# A minibinder against a Micrarchaeota ubiquitin-like domain

The target is a ubiquitin-like domain-containing protein from unclassified Candidatus Micrarchaeota.

Target sequence: MSEFNIKVTQTTSGKEIILAVEGDYSVSSVLEVLAENLHLKDRFVLATKENKILNPDMTLEEAEIKENQELLLIPDPTGG

Starting binder: PTLEEQLEYFRRKFRRYFREEQQEEGEALQRIYIRMRKGKGGAKAAFLQQQQQQQASAAAVARILERNYEQALQIYVQLFEERAAAA

Folding the sequences together gives this model.
């Protein structure tokens, strides 16, 4: 069992969230935890600083998220 | 919805957060620590472990939020365009 930290910045507020996670957790589970703890009412996505948007159906390992990865929590457009 | 309508929505979203953060926290930034645990069947549970608050000047906070806005806008537009192309 290999637990590691990632850092998520809520772009709209500047809050930083340090999450202790494991590689087999899904991106969608991370998003759900963030929405619950930040009381988000809208939909958000996670992206890397290189503007790569994470697929919610992938695990963190599949998305190649490593220890101390920085991620951005960004509002999800509701169109198209 | 057009790109222009989505950009207006995006601006309103950040404006609301900026206003609320300035009123409630002033010149403070927050760092939150959460431990996620794997539950039965792959479900997760989360535990808030710690919350920290750091004082910062109003100028420093504004600079951080402006940078966040610019980066988020870039990704937001990218995502909108990708979804429009896929439809």
């Amino acid at each position: 069992m290999s637990e590691f930290n990632i850092k998520v910045t809520q772009t709209t507020s500047g809050k930083e969230i340090i999450l202790a996670v494991e590689g087999d957790y899904s991106v969608s589970s991370v998003l759900e935890v963030l929405a619950e703890n930040l009381h988000l009412k809208d939909r958000f996505v996670l992206a890397t600083k290189e503007n790569k948007i994470l697929n919610p159906d992938m695990t963190l390992e599949e998305a190649e998220i490593k220890e101390n990865q920085e991620l951005l929590l960004i509002p999800d457009p509701t169109g198209g | 919805p057009t790109l222009e309508e989505q950009l207006e929505y995006f601006r309103r979203k950040f404006r609301r957060y900026f206003r609320e953060e300035q009123q409630e926290e002033g010149e403070a930034l927050q760092r939150i620590y959460i431990r996620m645990r794997k539950g039965k069947g792959g479900a997760k549970a989360a535990f808030l472990q710690q919350q920290q608050q750091q004082q910062a000047s109003a100028a420093a906070v504004a600079r951080i939020l402006e940078r966040n806005y610019e980066q988020a806008l870039q990704i937001y537009v990218q995502l909108f365009e990708e979804r429009a192309a896929a439809a």

Every structure and binding outcome here is computed; none has been measured.

## The second helix and the paired strand

The first mutant, Leu79→Met in the binder's second helix, leaves predicted affinity about the same. Leucine rests against target Val45, Ile53 and Pro77. Methionine, also hydrophobic, gives up Val45 but keeps the others. The starting design remains the running best.

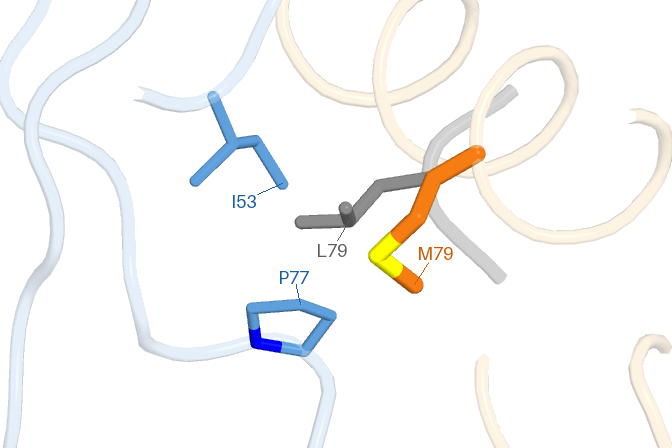
Leu79→Met beside target Ile53 and Pro77, with the old side chain gray, the new one orange and target residues blue. Only one of the repeated predictions is pictured each time, with dashes for its possible hydrogen bonds; the text goes by what most predictions agree on, which may be fewer bonds.

With Arg31→His, Asn68→Tyr and Gln71→Phe, computed binding drops sharply. In the binder's first strand, Arg31 formed a salt bridge with target Glu16. In the second helix, Asn68 lay against target Thr11 and Gln71 hydrogen-bonded to the backbone of target Lys49. The aromatic replacements may be too bulky, but the mutant cannot be placed reliably and no single substitution can be blamed.

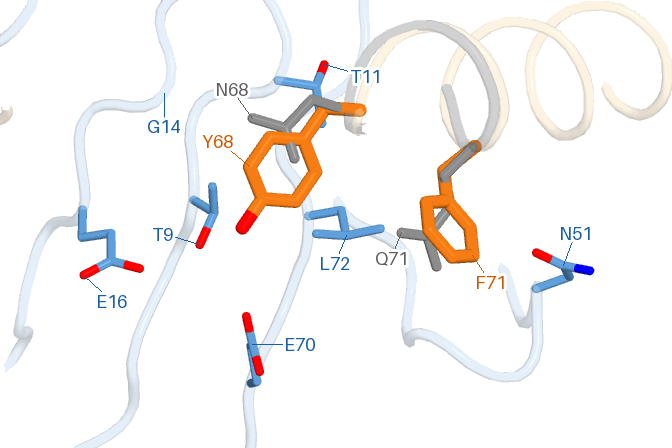
Asn68→Tyr and Gln71→Phe near target Thr11, Asn51 and Leu72.

Tyr33→His, in the first strand, comes out level in the prediction. Either ring lies against target Ile18, so this contact apparently does not require tyrosine.

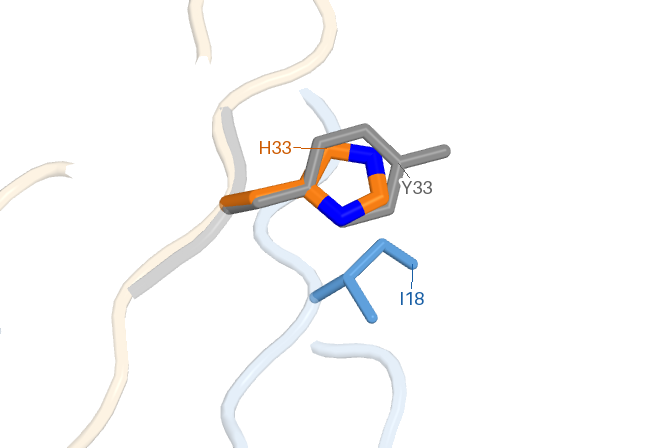
Tyr33→His beside target Ile18.

Combining Arg31→Asp, Tyr33→Leu and Arg35→Leu along that strand gives a large predicted loss. The arginines paired with target Glu16 and Glu3, flanking the tyrosine's contact with target Ile18. Removing both positive charges and adding an acid plausibly suits this surface poorly, though no dependable pose emerges to show it.

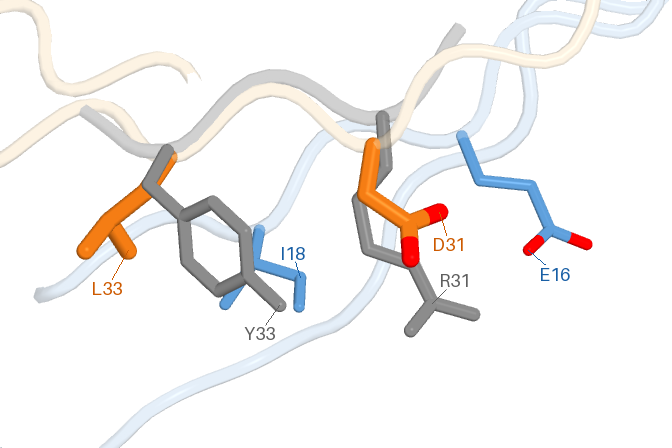
Arg31→Asp and Tyr33→Leu near target Glu16 and Ile18.

The mutant carrying Pro1→Lys, Gln30→Tyr and Gln71→Glu is expected to be a much weaker binder. N-terminal Pro1 had no lasting contact, Gln30 touched target Lys15 and paired its backbone with target Glu16, and Gln71 lay against target Leu72. The new binding mode is too uncertain to reveal a cause.

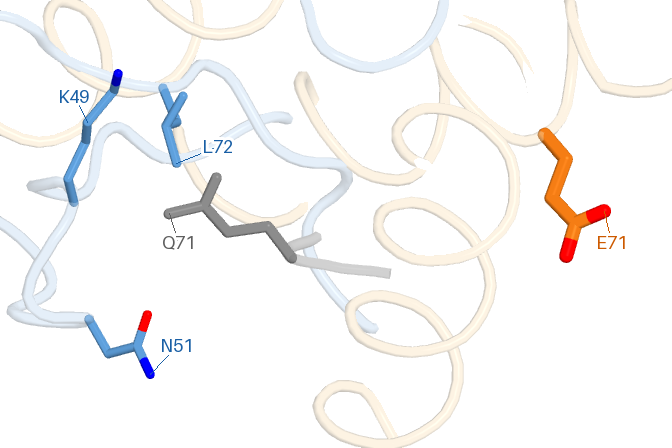
Gln71→Glu, laid onto the earlier pose, near target Lys49, Asn51 and Leu72.

Leu65→Tyr, Asn68→Glu and Glu82→Gly, all in the second helix, together fall far behind in the prediction. Leu65 and Asn68 met the target loop at Ser13 and Thr11, while Glu82 had no steady partner. Larger side chains could crowd that loop and glycine could loosen the helix, but without a trustworthy pose these are guesses.

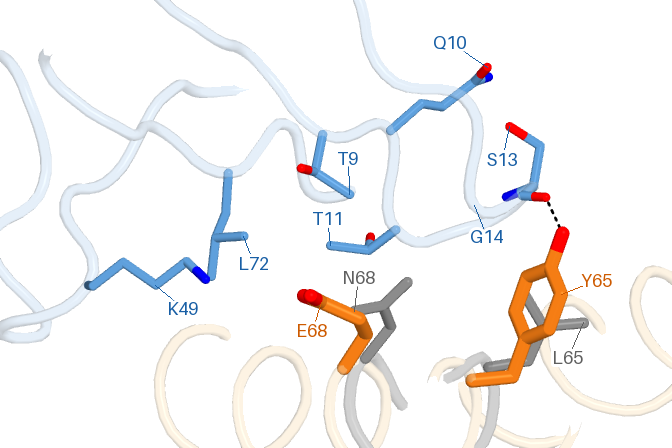
Leu65→Tyr and Asn68→Glu near target Thr11, Ser13 and Gly14.

## The tail, the first helix and the strand

Ala87→Leu, at the binder's C-terminus, makes little difference to computed binding. Neither residue settles against the target, so the extra hydrophobic surface has nothing there to cover.

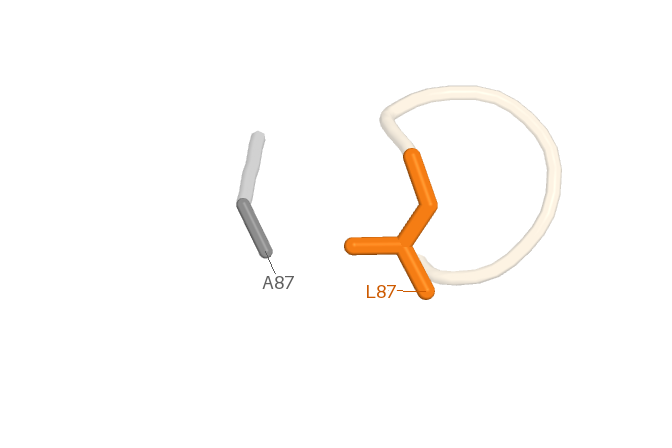
Ala87→Leu, with no target residue close enough to draw.

Glu21→Asn, in the first helix, raises predicted affinity. Glutamate simply lay against target Ser13; the shorter, neutral amide keeps that contact and hydrogen-bonds to the backbone of target Thr12. Along the same helix, binder Tyr17 gains a hydrogen bond to target Asp42 and binder Phe10 reaches target Asp76, suggesting that the helix seats better. This becomes the running best, and Asn21 is carried forward.

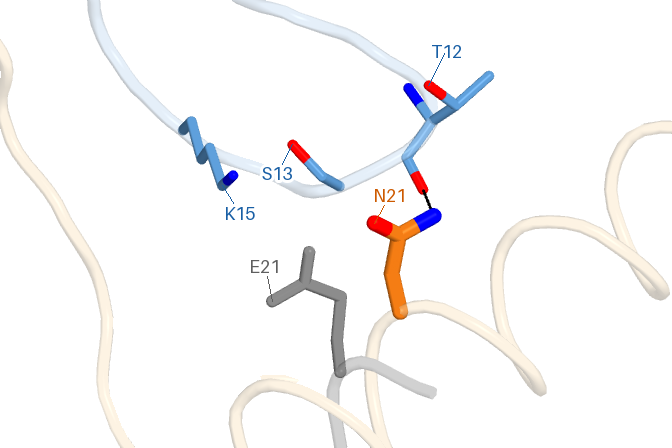
Glu21→Asn beside target Thr12, Ser13 and Lys15.

Computed binding goes down with Gln30→Glu, Tyr33→Glu and Gly41→Pro. Glu30 adds a salt bridge to target Lys15, Glu33 still touches target Ile18, and loop position 41 stays out of contact. Farther along the strand, however, binder Arg35 loses its packing against target Glu3, and binder Met36 its packing against target Leu19. A new salt bridge does not guarantee a better interface.

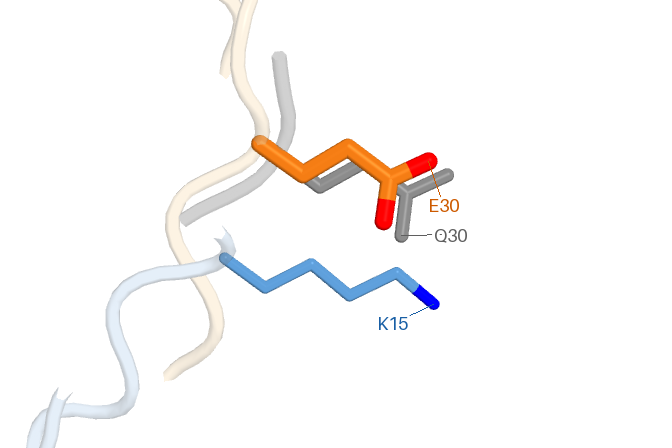
Gln30→Glu beside target Lys15.

Met36→Ile, Ala72→Ile and Leu79→Val together bring a predicted loss. At strand position 36, isoleucine keeps the backbone bonds and most of the packing but misses target Ser29. In the second helix, Ile72 adds contact with target Thr11, and Val79 trades target Pro77 for Ile53. Binder Phe14 also leaves target Thr11 and Thr12. These β-branched side chains may fit less well, though their effects cannot be separated.

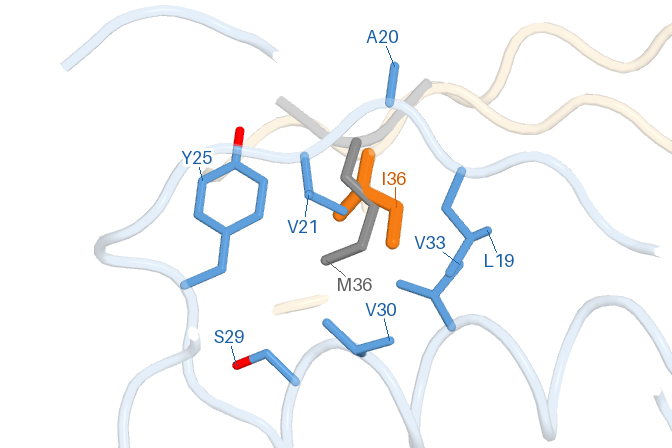
Met36→Ile among target Leu19, Tyr25, Ser29, Val30 and Val33.

The mutant with Glu25→Asp, Arg31→Asp and Tyr33→His is expected to be a weaker binder. Shortening Glu25 in the first helix breaks its salt bridge to target Lys15, and Asp31 puts a negative charge beside target Glu16, formerly the arginine's partner. His33 keeps target Ile18 and was harmless alone, so the charge pairings are the likelier explanation.

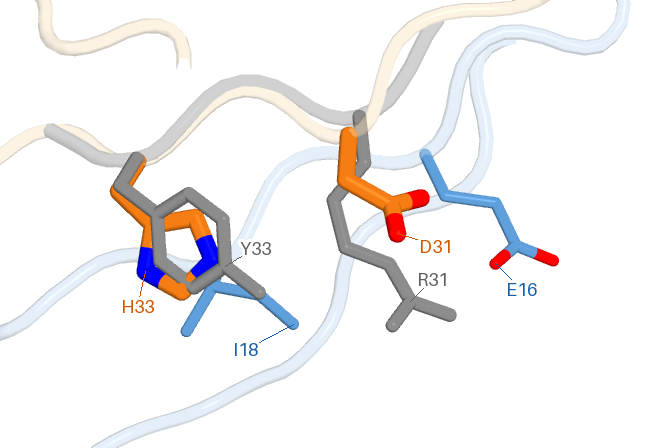
Arg31→Asp and Tyr33→His beside target Glu16 and Ile18.

## The helices against the target's loops and sheet

Asn68→Ala, in the second helix, sends predicted affinity far lower. In the running best, the asparagine both touches target Thr11 and hydrogen-bonds to its backbone; alanine can only touch it. Binder Phe10 and Phe80 also lose target Pro77. Asparagine's size and polarity may help position both helices, which would fit the earlier losses in mutants containing tyrosine or glutamate here.

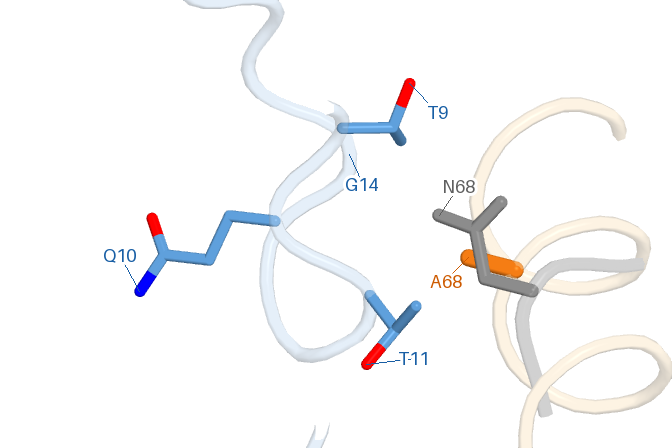
Asn68→Ala near target Thr9, Gln10, Thr11 and Gly14.

For Tyr76→Leu, in the same helix, computed binding holds steady. Leucine keeps target Ile74 but gives up target Pro77 and the hydroxyl's bond to the backbone of target Pro75. The first helix rearranges its contacts, perhaps compensating: binder Phe14, for example, trades target Thr11 and Thr12 for Pro77. Tyr76 stays.

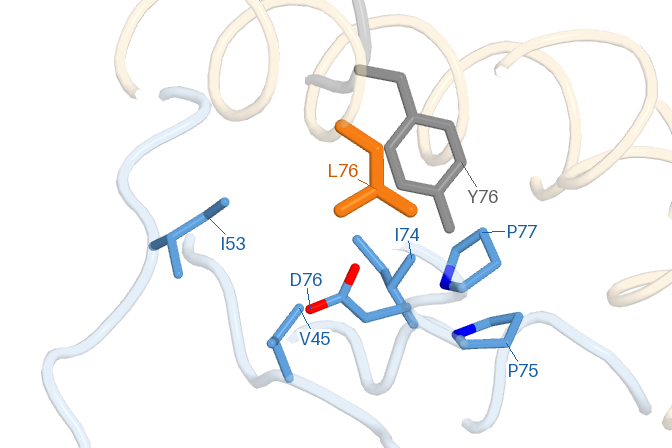
Tyr76→Leu near target Ile74, Pro75 and Pro77.

Tyr33→Glu, Gln74→Arg and Leu79→Tyr produce a large predicted gain. Glu33 maintains the strand's contact with target Ile18, and Arg74 in the second helix only grazes target Asn51, as glutamine did. Where Leu79 reached just target Pro77 in the running best, the broad tyrosine ring spans target Ile53, Pro77 and Thr78. Nearby, binder Gln78 meets target Asn51 and binder Glu82 forms a salt bridge with target Lys52. Tyr79 is the most plausible contributor, although it is not tested alone. All three substitutions pass into the new running best.

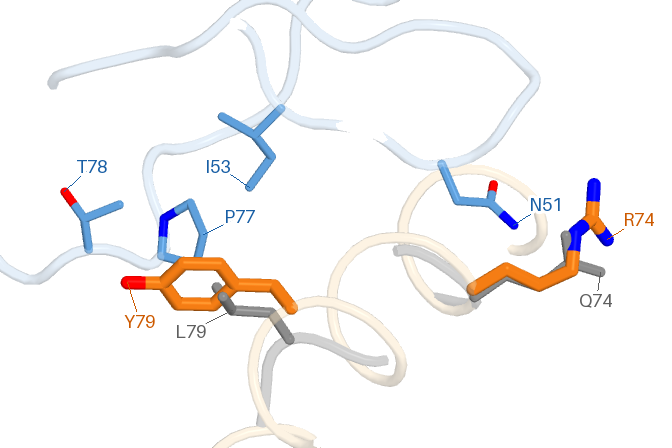
Leu79→Tyr and Gln74→Arg near target Asn51, Ile53, Pro77 and Thr78.

Phe18→Gln, Arg37→Pro and Ile75→Val come out behind in the prediction. Gln18, in the first helix, keeps target Thr12 and adds a bond to the backbone of target Thr11. Strand position 37, previously just brushing target Tyr25, now makes a backbone hydrogen bond to it. Val75, in the second helix, retains target Ala47, Asn51, Ile53 and Ile74, but binder Phe10 and Lys13 lose target Pro75. Reduced hydrophobic bulk may outweigh the new bonds; the contacts do not settle it.

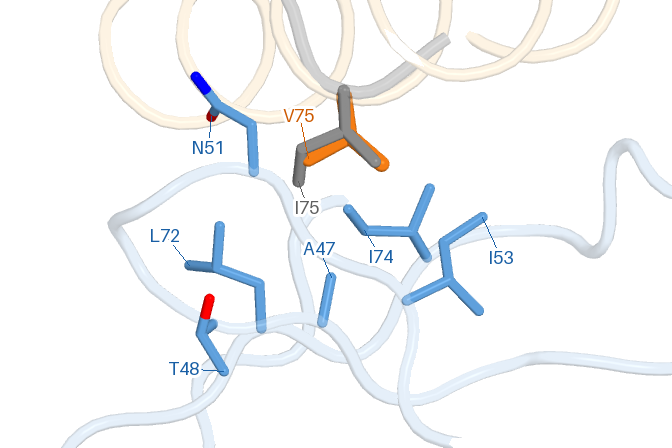
Ile75→Val among target Ala47, Asn51, Ile53 and Ile74.

Gln71→Glu on its own leaves predicted affinity essentially unchanged. This second-helix position keeps target Leu72 and gains a salt bridge to target Lys49, while binder Ala72 loses target Ile74 and binder Asn68 loses its hydrogen bond to target Thr11. The effects may cancel, and Gln71 is retained.

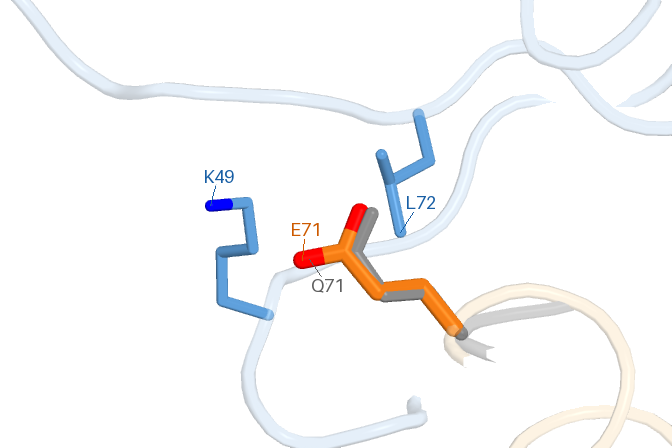
Gln71→Glu beside target Lys49 and Leu72.

Arg74→Lys is a draw in the prediction. Both positively charged side chains merely skim target Asn51 from the second helix, so arginine's particular shape seems unimportant.

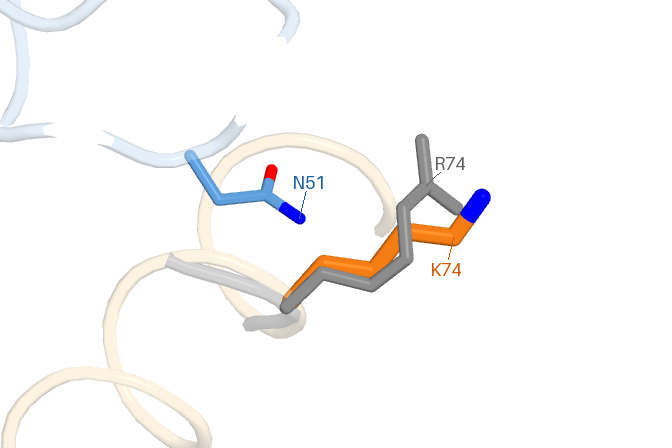
Arg74→Lys beside target Asn51.

Arg16→Glu, in the first helix, gives no clear predicted gain or loss. Neither charge has a stable partner on the target. Binder Asn68 again loses its hydrogen bond to target Thr11, so that bond alone is unlikely to explain the cost of alanine at position 68.

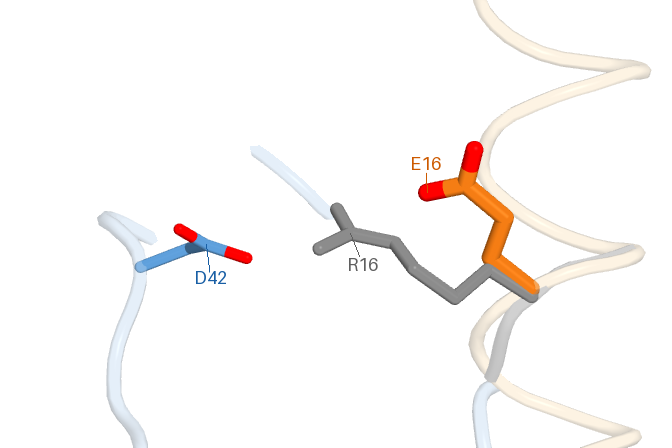
Arg16→Glu near target Asp42.

## The whole interface

The best design overall carries Glu21→Asn, Tyr33→Glu, Gln74→Arg and Leu79→Tyr. It is expected to be a much stronger binder than the start, and its interface is modelled with confidence.

Final binder: PTLEEQLEYFRRKFRRYFRENQQEEGEALQRIEIRMRKGKGGAKAAFLQQQQQQQASAAAVARILERNYEQALRIYVQYFEERAAAA

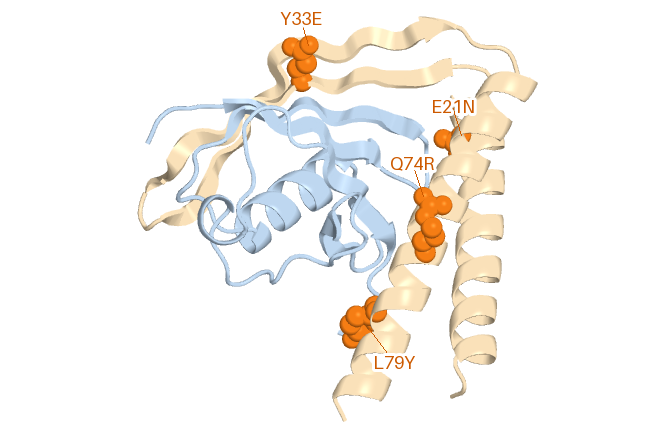
The final complex, with the target pale blue, the binder pale orange and the substituted side chains as orange spheres.

The predictions favor a binder strand paired with the target backbone from Glu16 to Ala20, with binder Ile34 and Met36 supplying hydrophobic contact toward target Leu19, Val30 and Val33. They favor Glu25 opposite target Lys15 and Arg35 opposite target Glu3. Position 33 accepts varied side chains, but both mutants with aspartate at 31 fall behind.

On the helices, the preferred arrangement sets binder Phe10, Phe14, Ile75 and a broad aromatic at 79 against target Thr11, Thr12, Ile53 and the stretch from Ile74 to Thr78. Small amides suit the target's Thr11–Ser13 loop. Asn21 helps, although its bond to target Thr12 does not persist in the final model, and Asn68 is the clearest residue to preserve.

The predictions argue against replacing Asn68, stripping the strand of its arginines, or trading hydrophobic bulk for extra polar bonds. Changes at binder positions 16 and 87, which lack steady target contact, bring no computed benefit.